# Nanobody mutations against a phage excisionase

The target is a phage excisionase from Betaproteobacteria: MKWVKLTKYCALSGDTPDAVYAKNRKRIWIEGIHYRKVEDGCIWINIEEVEKWVAQVPVQPQQRHVA

The starting nanobody, numbered sequentially along its chain: QVQLVESGGGPVEAGGSLRLSCAASGRTSSIYAMAWFRQAPGKEREFLSVLFRISGYTSIADSVKGRFTMSRDPAKITVYLQMNGLKPEDTAVYYCAAVRRRGGLTVRSDSYYDDWGQGTQVTVSS

Here is the predicted structure of the unmutated complex.
């Protein structure tokens, strides 16, 4: 299991907090799968799920719509 | 500032197997991901597989899934491409590529990668 705090994820990957927030807001990443928000406001990232997602991203980003 | 050297290519009969190696040197601690690509004559470079350094997770292109497997040496910055059930269509120059620490969404694109090896020729005869 590869859960790390947002700041550690950004240091390891080169991603930024704002880019992560944007993906979460747009529902590109799913709470409980790619990230988890805990009661104190900290965000934790599942590195394996994120890397799996990165590996499958097509040339253009896809928007995910939930009916 | 990462140097990549592929090895293990050569001629092989159809149905055979090869294992390619890519040894990384230089500032290897900065590597985020390593990938294999190939380029057949007259074609664009084709993504084959990627391995992420942080988790060791690998992904392989659908076109070679079930036949090709990517792995790494746990003690060294060396990645492998095991190729089974080789076909004449697999004839190509095979390239190892690496990207340094940066956020990115296009790991399947050859333009994403910063460092490239010289390539190793794989020739599959029928």
């Amino acid at each position: 299991m590869k859960w790390v705090k947002l700041t550690k994820y950004c240091a390891l990957s080169g991603d930024t907090p704002d880019a992560v927030y944007a993906k979460n807001r747009k529902r590109i990443w799913i709470e409980g799968i790619h990230y988890r928000k805990v009661e104190d406001g900290c965000i934790w990232i599942n590195i394996e799920e994120v890397e799996k997602w990165v590996a499958q991203v097509p040339v253009q980003p896809q928007q995910r719509h939930v009916a | 500032q990462v140097q990549l050297v592929e090895s293990g290519g050569g001629p092989v009969e159809a149905g055979g197997s090869l294992r390619l190696s890519c040894a990384a040197s230089g500032r290897t601690s900065s590597i985020y991901a390593m990938a294999w690509f190939r380029q057949a004559p007259g074609k664009e470079r084709e993504f084959l597989s990627v391995l992420f350094r942080i988790s060791g997770y690998t992904s392989i292109a659908d076109s070679v899934k079930g036949r090709f497997t990517m792995s790494r040496d746990p003690a060294k910055i060396t990645v492998y491409l095991q190729m089974n059930g080789l076909k004449p269509e697999d004839t190509a120059v095979y390239y190892c590529a690496a990207v340094r620490r940066r956020g990115g969404l296009t790991v399947r694109s050859d333009s994403y990668y910063d460092d490239w090896g010289q390539g190793t020729q794989v020739t599959v005869s029928s």

All structures and binding outcomes here are computed predictions, not laboratory measurements.

## Positions across the three binding loops

Q: What happens on changing the binder's tyrosine 57 to tryptophan, in CDR2?

A: The prediction is essentially unchanged, so the starting design remains the current lead. Neither version has a reliable placement on the target, which leaves no contacts to compare.

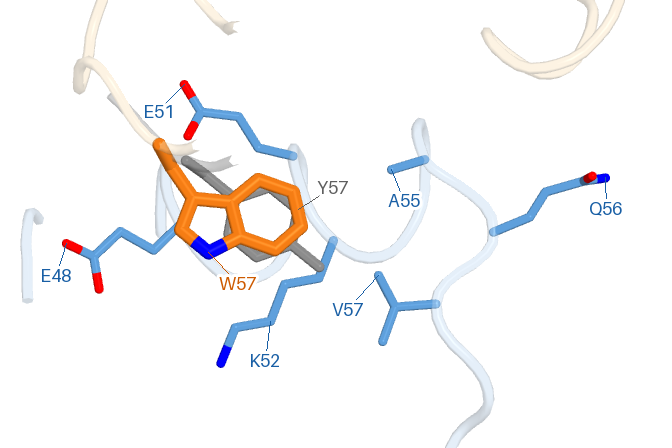
Tyrosine 57 to tryptophan, with the old side chain gray, the new one orange, and target residues including Glu51 and Lys52 blue. Only one of the repeated predictions is pictured each time, with dashes for its possible hydrogen bonds; the text follows the consensus of the predictions, so the two can differ.

Q: What about tyrosine 32 to serine in CDR1, with serine 59 to glutamine in CDR2?

A: This variant comes out behind in the prediction. Its placement is also uncertain, so contacts cannot explain the loss.

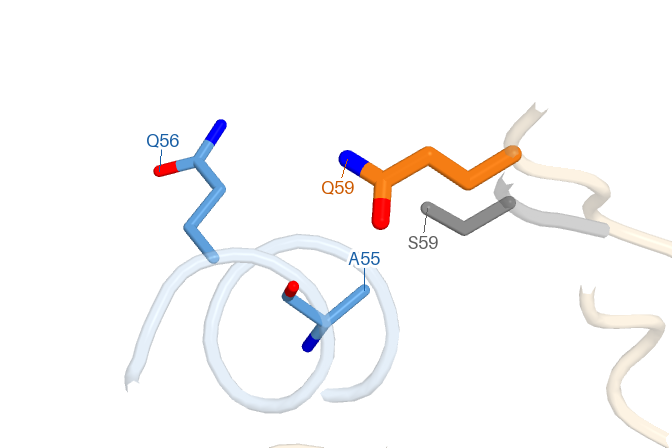
Serine 59 to glutamine, with target Ala55 and Gln56.

Q: How does serine 55 to arginine in CDR2 fare alongside arginine 108 to tyrosine in CDR3?

A: The modelled interaction gets weaker. A positive charge moves between loops, but there is no dependable structure to show whether that matters.

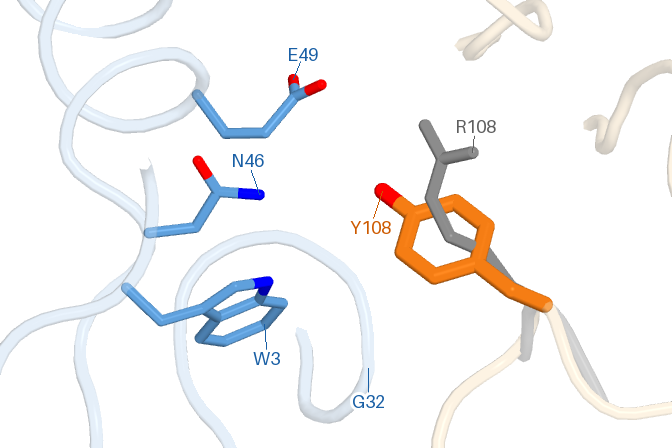
Arginine 108 to tyrosine, with the old binder laid onto the new pose beside target Trp3, Gly32, Asn46 and Glu49.

Q: What follows from threonine 106 to serine, in CDR3?

A: The modelled interaction gets stronger, and this variant becomes the current lead. The binder now settles into a defined position, where its Ser106 hydrogen-bonds to the backbone of target Val57 and rests against Val57 and Val59. Serine keeps threonine's hydroxyl without the methyl group, which may let it approach this target loop more easily.

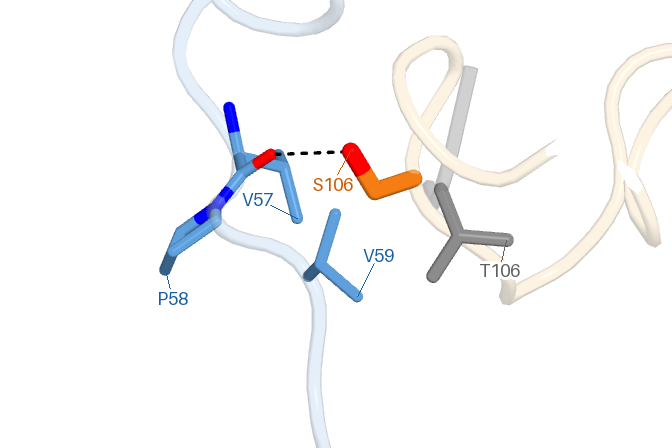
Threonine 106 to serine, with target Val57, Pro58 and Val59.

## The CDR2 and CDR3 surfaces

Q: How does isoleucine 54 to leucine in CDR2 work with arginine 102 to valine in CDR3?

A: The pair comes out ahead in the prediction, and both mutations are kept. Leu54 lies against target Leu12 and Ile47, as isoleucine does. Val102 retains a backbone-to-backbone hydrogen bond with target Ser13 and trades contact with Val54 for Asp15. Removing arginine's positive charge near target Lys23 may relieve repulsion, though neither mutation is tested alone.

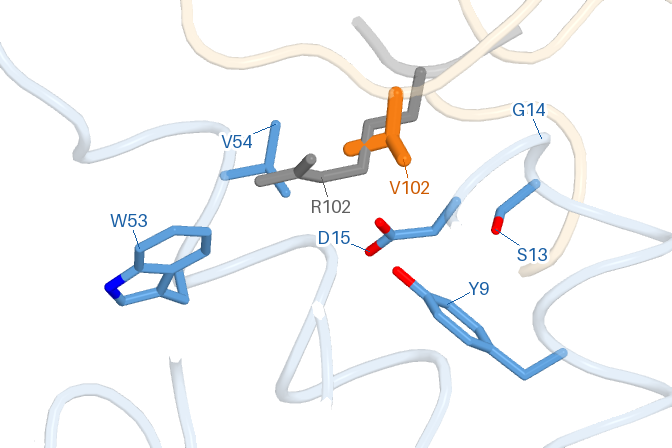
Arginine 102 to valine, with target residues including Ser13, Asp15 and Val54.

Q: What is the effect of phenylalanine 52 to tryptophan and tyrosine 57 to leucine, both in CDR2?

A: The modelled interaction gets much weaker. In the current lead, Phe52 sits against target Glu51, Val54 and Ala55, while Tyr57 lies along Glu51 and Lys52. The variant has no reliable placement, perhaps because the original rings fit this helical surface better.

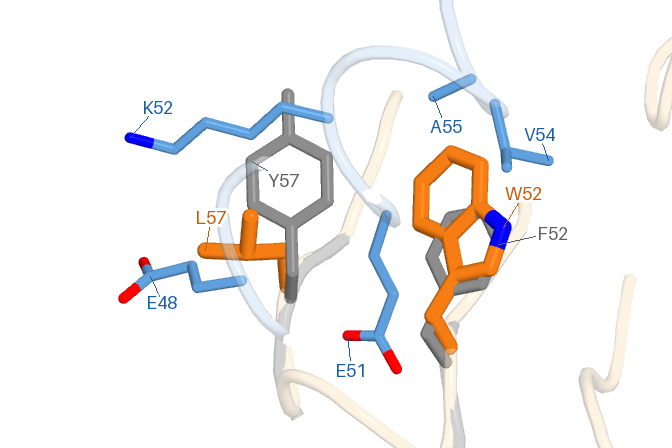
Phenylalanine 52 to tryptophan and tyrosine 57 to leucine, laid onto the earlier pose beside target Glu51, Lys52, Val54 and Ala55.

Q: What comes of combining leucine 54 to phenylalanine with CDR3's arginine 101 to lysine, glycine 103 to serine and serine 106 to asparagine?

A: The variant falls behind in the prediction, and its position becomes uncertain. The current lead's Leu54 meets target Leu12 and Ile47, its Arg101 meets Gly14, and its Ser106 bonds to Val57, while Gly103 has no consistent partner. Any of these mutations could be responsible.

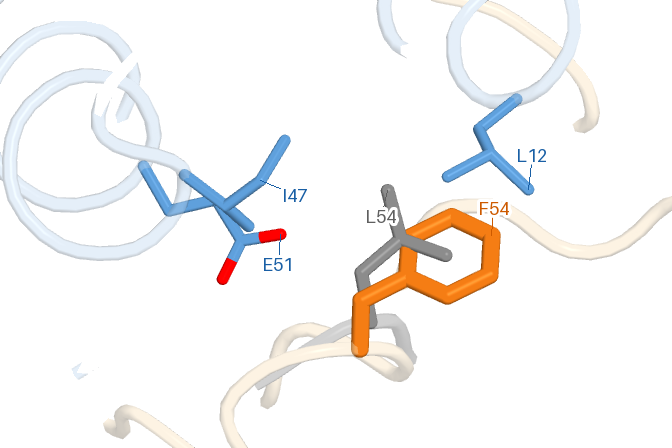
Leucine 54 to phenylalanine, with target Leu12, Ile47 and Glu51.

Q: How do tyrosine 57 to isoleucine and serine 59 to tyrosine fare together?

A: They weaken the modelled interaction, leaving no clear binding position. The binder loses its ring against target Glu51 and Lys52 and gains bulk where Ser59 only grazes target Ala55. Either change might spoil the fit.

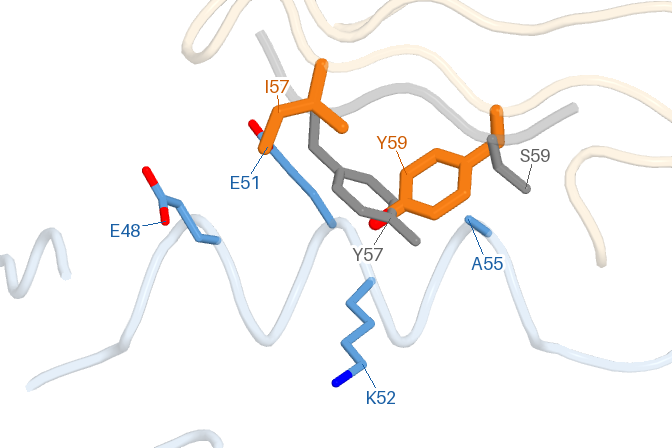
Tyrosine 57 to isoleucine and serine 59 to tyrosine, with target Glu48, Glu51, Lys52 and Ala55.

Q: What about glycine 104 to leucine with serine 106 to asparagine, both in CDR3?

A: This variant lands far behind in the prediction and cannot be placed reliably. Gly104 has no stable target contact, but its flexibility may help shape the loop. Asparagine may also be too long to reproduce serine's bond to target Val57.

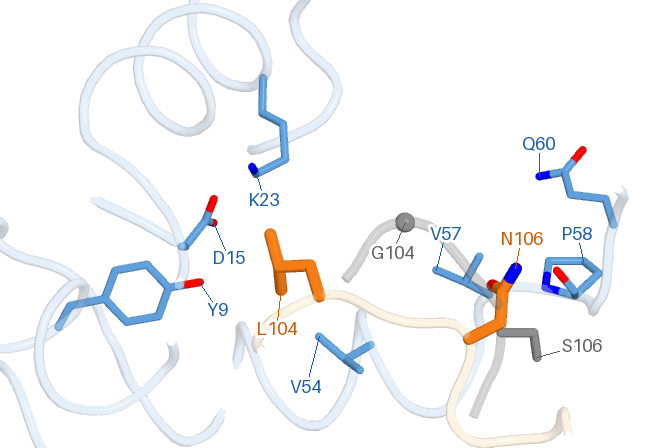
Glycine 104 to leucine and serine 106 to asparagine, with target residues including Val54, Val57 and Pro58.

## Along CDR3 and its neighbouring loops

Q: What does tyrosine 113 to tryptophan do, near the end of CDR3?

A: The modelled interaction gets much stronger, and Trp113 joins the current lead. Neither residue touches the target consistently, so contacts do not explain the gain. The larger ring might support the loop's conformation.

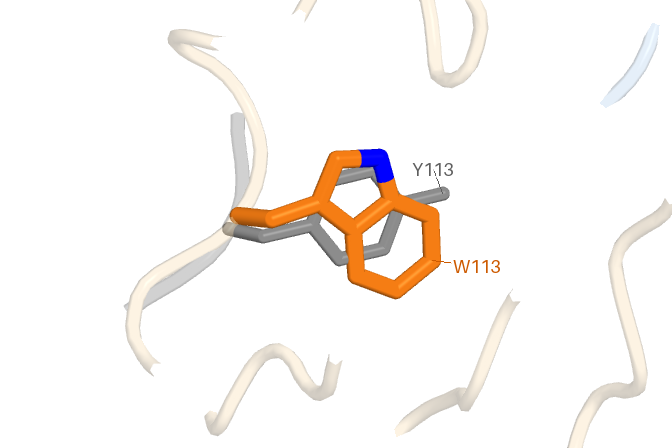
Tyrosine 113 to tryptophan, with no target residue near enough to draw.

Q: What results from tyrosine 57 to arginine with valine 102 to isoleucine?

A: The prediction puts this variant far behind, with no dependable placement. The current lead's Val102 bonds to target Ser13 through its backbone and nestles against Ser13, Asp15 and Val54, where isoleucine might be crowded. Losing the Tyr57 ring from target Glu51 and Lys52 could equally matter.

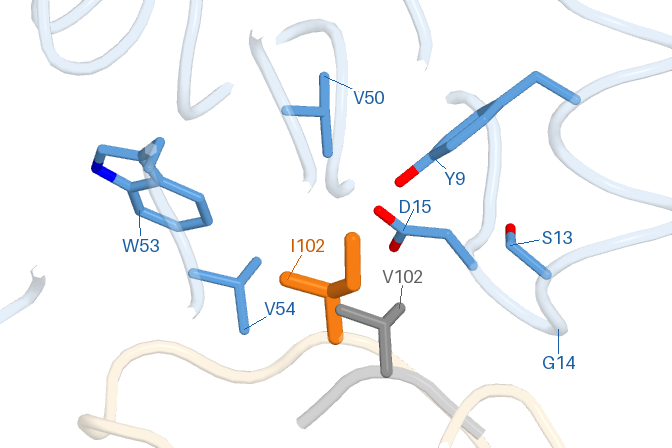
Valine 102 to isoleucine, with target residues including Ser13, Asp15 and Val54.

Q: How does serine 111 to alanine fare, in CDR3?

A: It comes out about level in the prediction and is not kept. Neither side chain has a lasting target contact. Elsewhere, binder Ser55 loses its backbone hydrogen bond to target Glu51 at no evident cost.

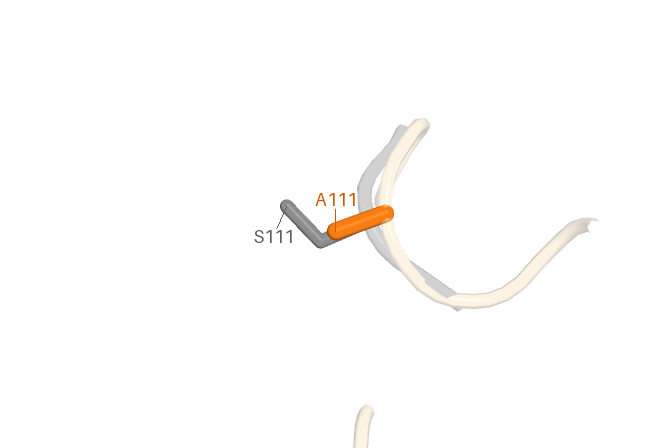
Serine 111 to alanine, with no target residue within drawing range.

Q: What happens with tyrosine 32 to phenylalanine, phenylalanine 52 to valine, valine 102 to serine and arginine 108 to leucine?

A: The modelled interaction weakens greatly, and the placement becomes unreliable. Each replaced residue meets the target: Tyr32 at Ser13, Phe52 and Val102 around Val54, and Arg108 through a hydrogen bond to the Ala55 backbone. Reduced nonpolar packing is plausible, but the causes cannot be separated.

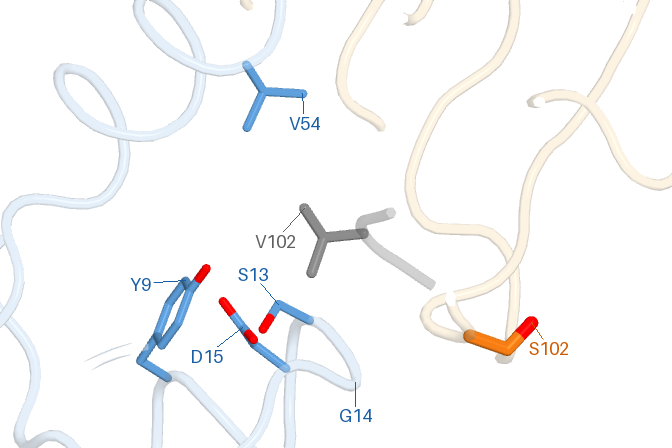
Valine 102 to serine, laid onto the earlier pose beside target Ser13, Asp15 and Val54.

Q: What about leucine 54 to aspartate, tyrosine 57 to histidine, glycine 104 to asparagine and serine 106 to asparagine?

A: This set trails far behind in the prediction, without a trustworthy pose. It puts a charge where leucine meets the target's nonpolar Leu12 and Ile47, and shrinks the ring beside Glu51 and Lys52. It also enlarges both small residues next to target Val57. Each could contribute.

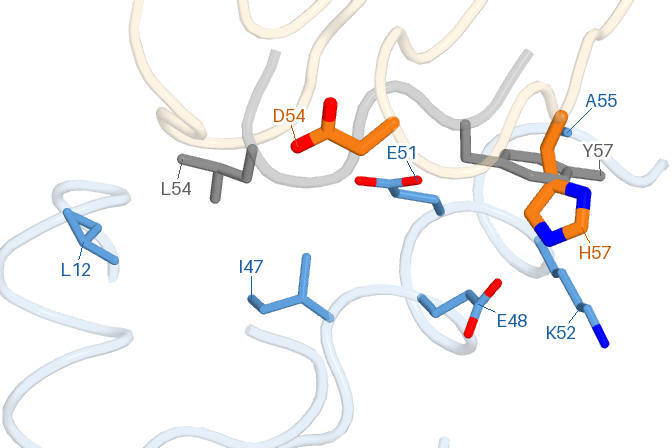
Tyrosine 57 to histidine and leucine 54 to aspartate, with target residues including Leu12, Ile47, Glu51 and Lys52.

Q: How does arginine 53 to tryptophan in CDR2 combine with serine 111 to alanine?

A: The modelled interaction holds about steady, and the current lead stays. Arg53 only brushes target Leu12, and neither Trp53 nor Ala111 finds a regular partner. Binder Arg108 gains contact with target Val59 while binder Ser55 loses contact with Glu48, changes that may offset each other.

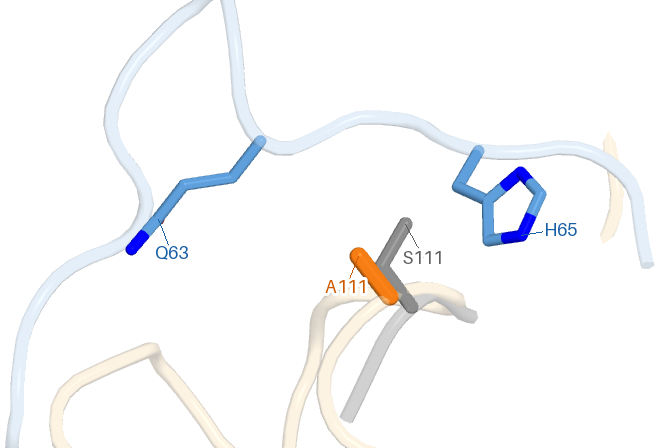
Serine 111 to alanine, with target Gln63 and His65.

Q: What follows from tyrosine 57 to arginine with serine 106 to phenylalanine?

A: The modelled interaction becomes much weaker. Arg57 forms salt bridges with target Glu48 and Glu51 but sits near the positive Lys52. Phe106 meets target Trp53, Val54 and Pro58, giving up the hydrogen bond to Val57. Binder Val107 and Arg108 gain packing, while Ser55 loses its contact with target Glu48 and its backbone bond to Glu51. The new contacts apparently fail to repay what is displaced.

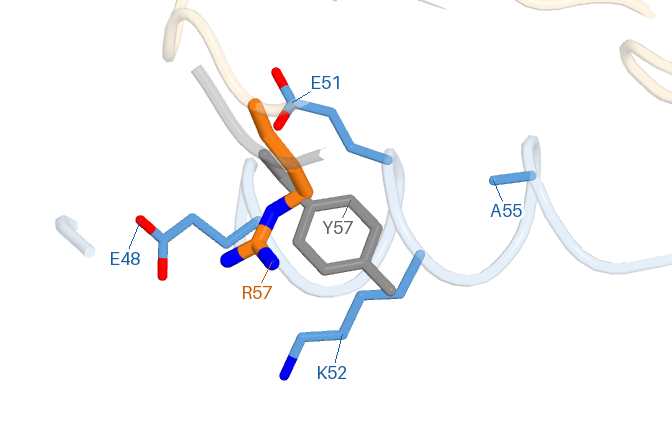
Tyrosine 57 to arginine, with target Glu48, Glu51, Lys52 and Ala55.

Q: What comes of leucine 54 to serine with CDR3's glycine 104 to serine, aspartate 110 to glutamate and serine 111 to alanine?

A: The variant comes out ahead in the prediction, and all four mutations are kept. Ser54 only skims target Leu12, Ile47 and Glu51, Ser104 grazes Val57 as glycine does, and positions 110 and 111 still lack stable contacts. Binder Leu105 gains contact with target Gln63, while Val107 loses target Ala55 and Ser55 loses its backbone bond to Glu51. These mixed changes do not clearly explain the gain.

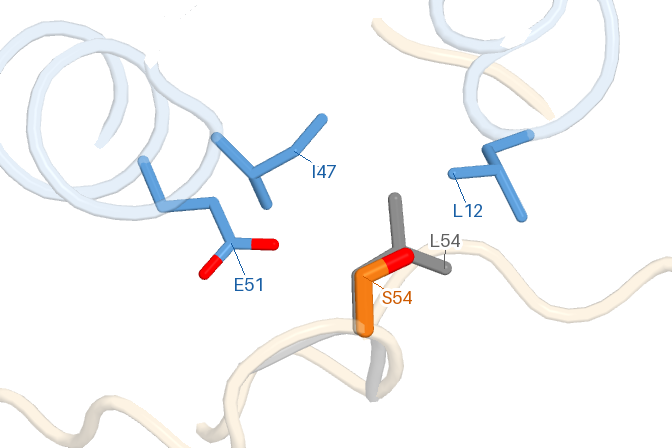
Leucine 54 to serine, with target Leu12, Ile47 and Glu51.

## The whole interface

This last variant is the best overall, far ahead of the start in the prediction and with a confidently modelled interface. It carries the new residues Ser54, Val102, Ser104, Ser106, Glu110, Ala111 and Trp113.

Its sequence is: QVQLVESGGGPVEAGGSLRLSCAASGRTSSIYAMAWFRQAPGKEREFLSVLFRSSGYTSIADSVKGRFTMSRDPAKITVYLQMNGLKPEDTAVYYCAAVRRVGSLSVRSEAYWDDWGQGTQVTVSS

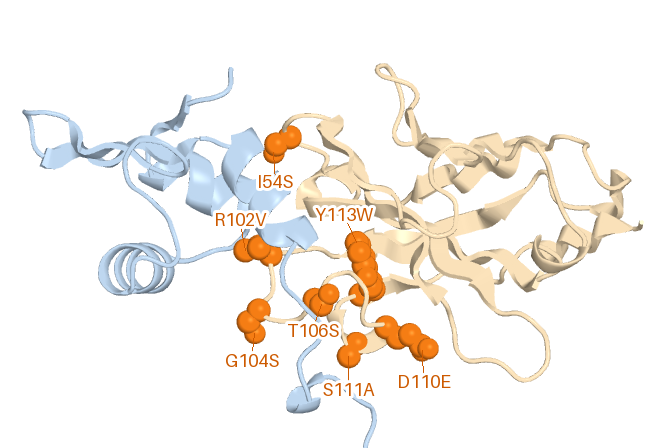
The final complex, with the target pale blue, the binder pale orange and side chains that differ from the start as orange spheres.

The predictions favor a binder with aromatic Phe52 and Tyr57 against the target helix from Glu51 to Ala55, and a small polar Ser55 touching Glu48 and hydrogen-bonding to Glu51. Around target Ser13 and Gly14, they favor the Tyr32 ring and hydrogen bonds to the target backbone from Arg101 and a compact, uncharged Val102. Binder Ser106 offers a small hydroxyl side chain to the target's Val57 backbone, while nonpolar Leu105 reaches Gln63. Tryptophan is favored at binder position 113 despite lacking a stable target contact.

The predictions argue against larger residues at 106 and against replacing Phe52 or the large aromatic ring at 57, although these warnings all come from combined mutations. Added salt bridges or packing do not guarantee a stronger modelled interaction.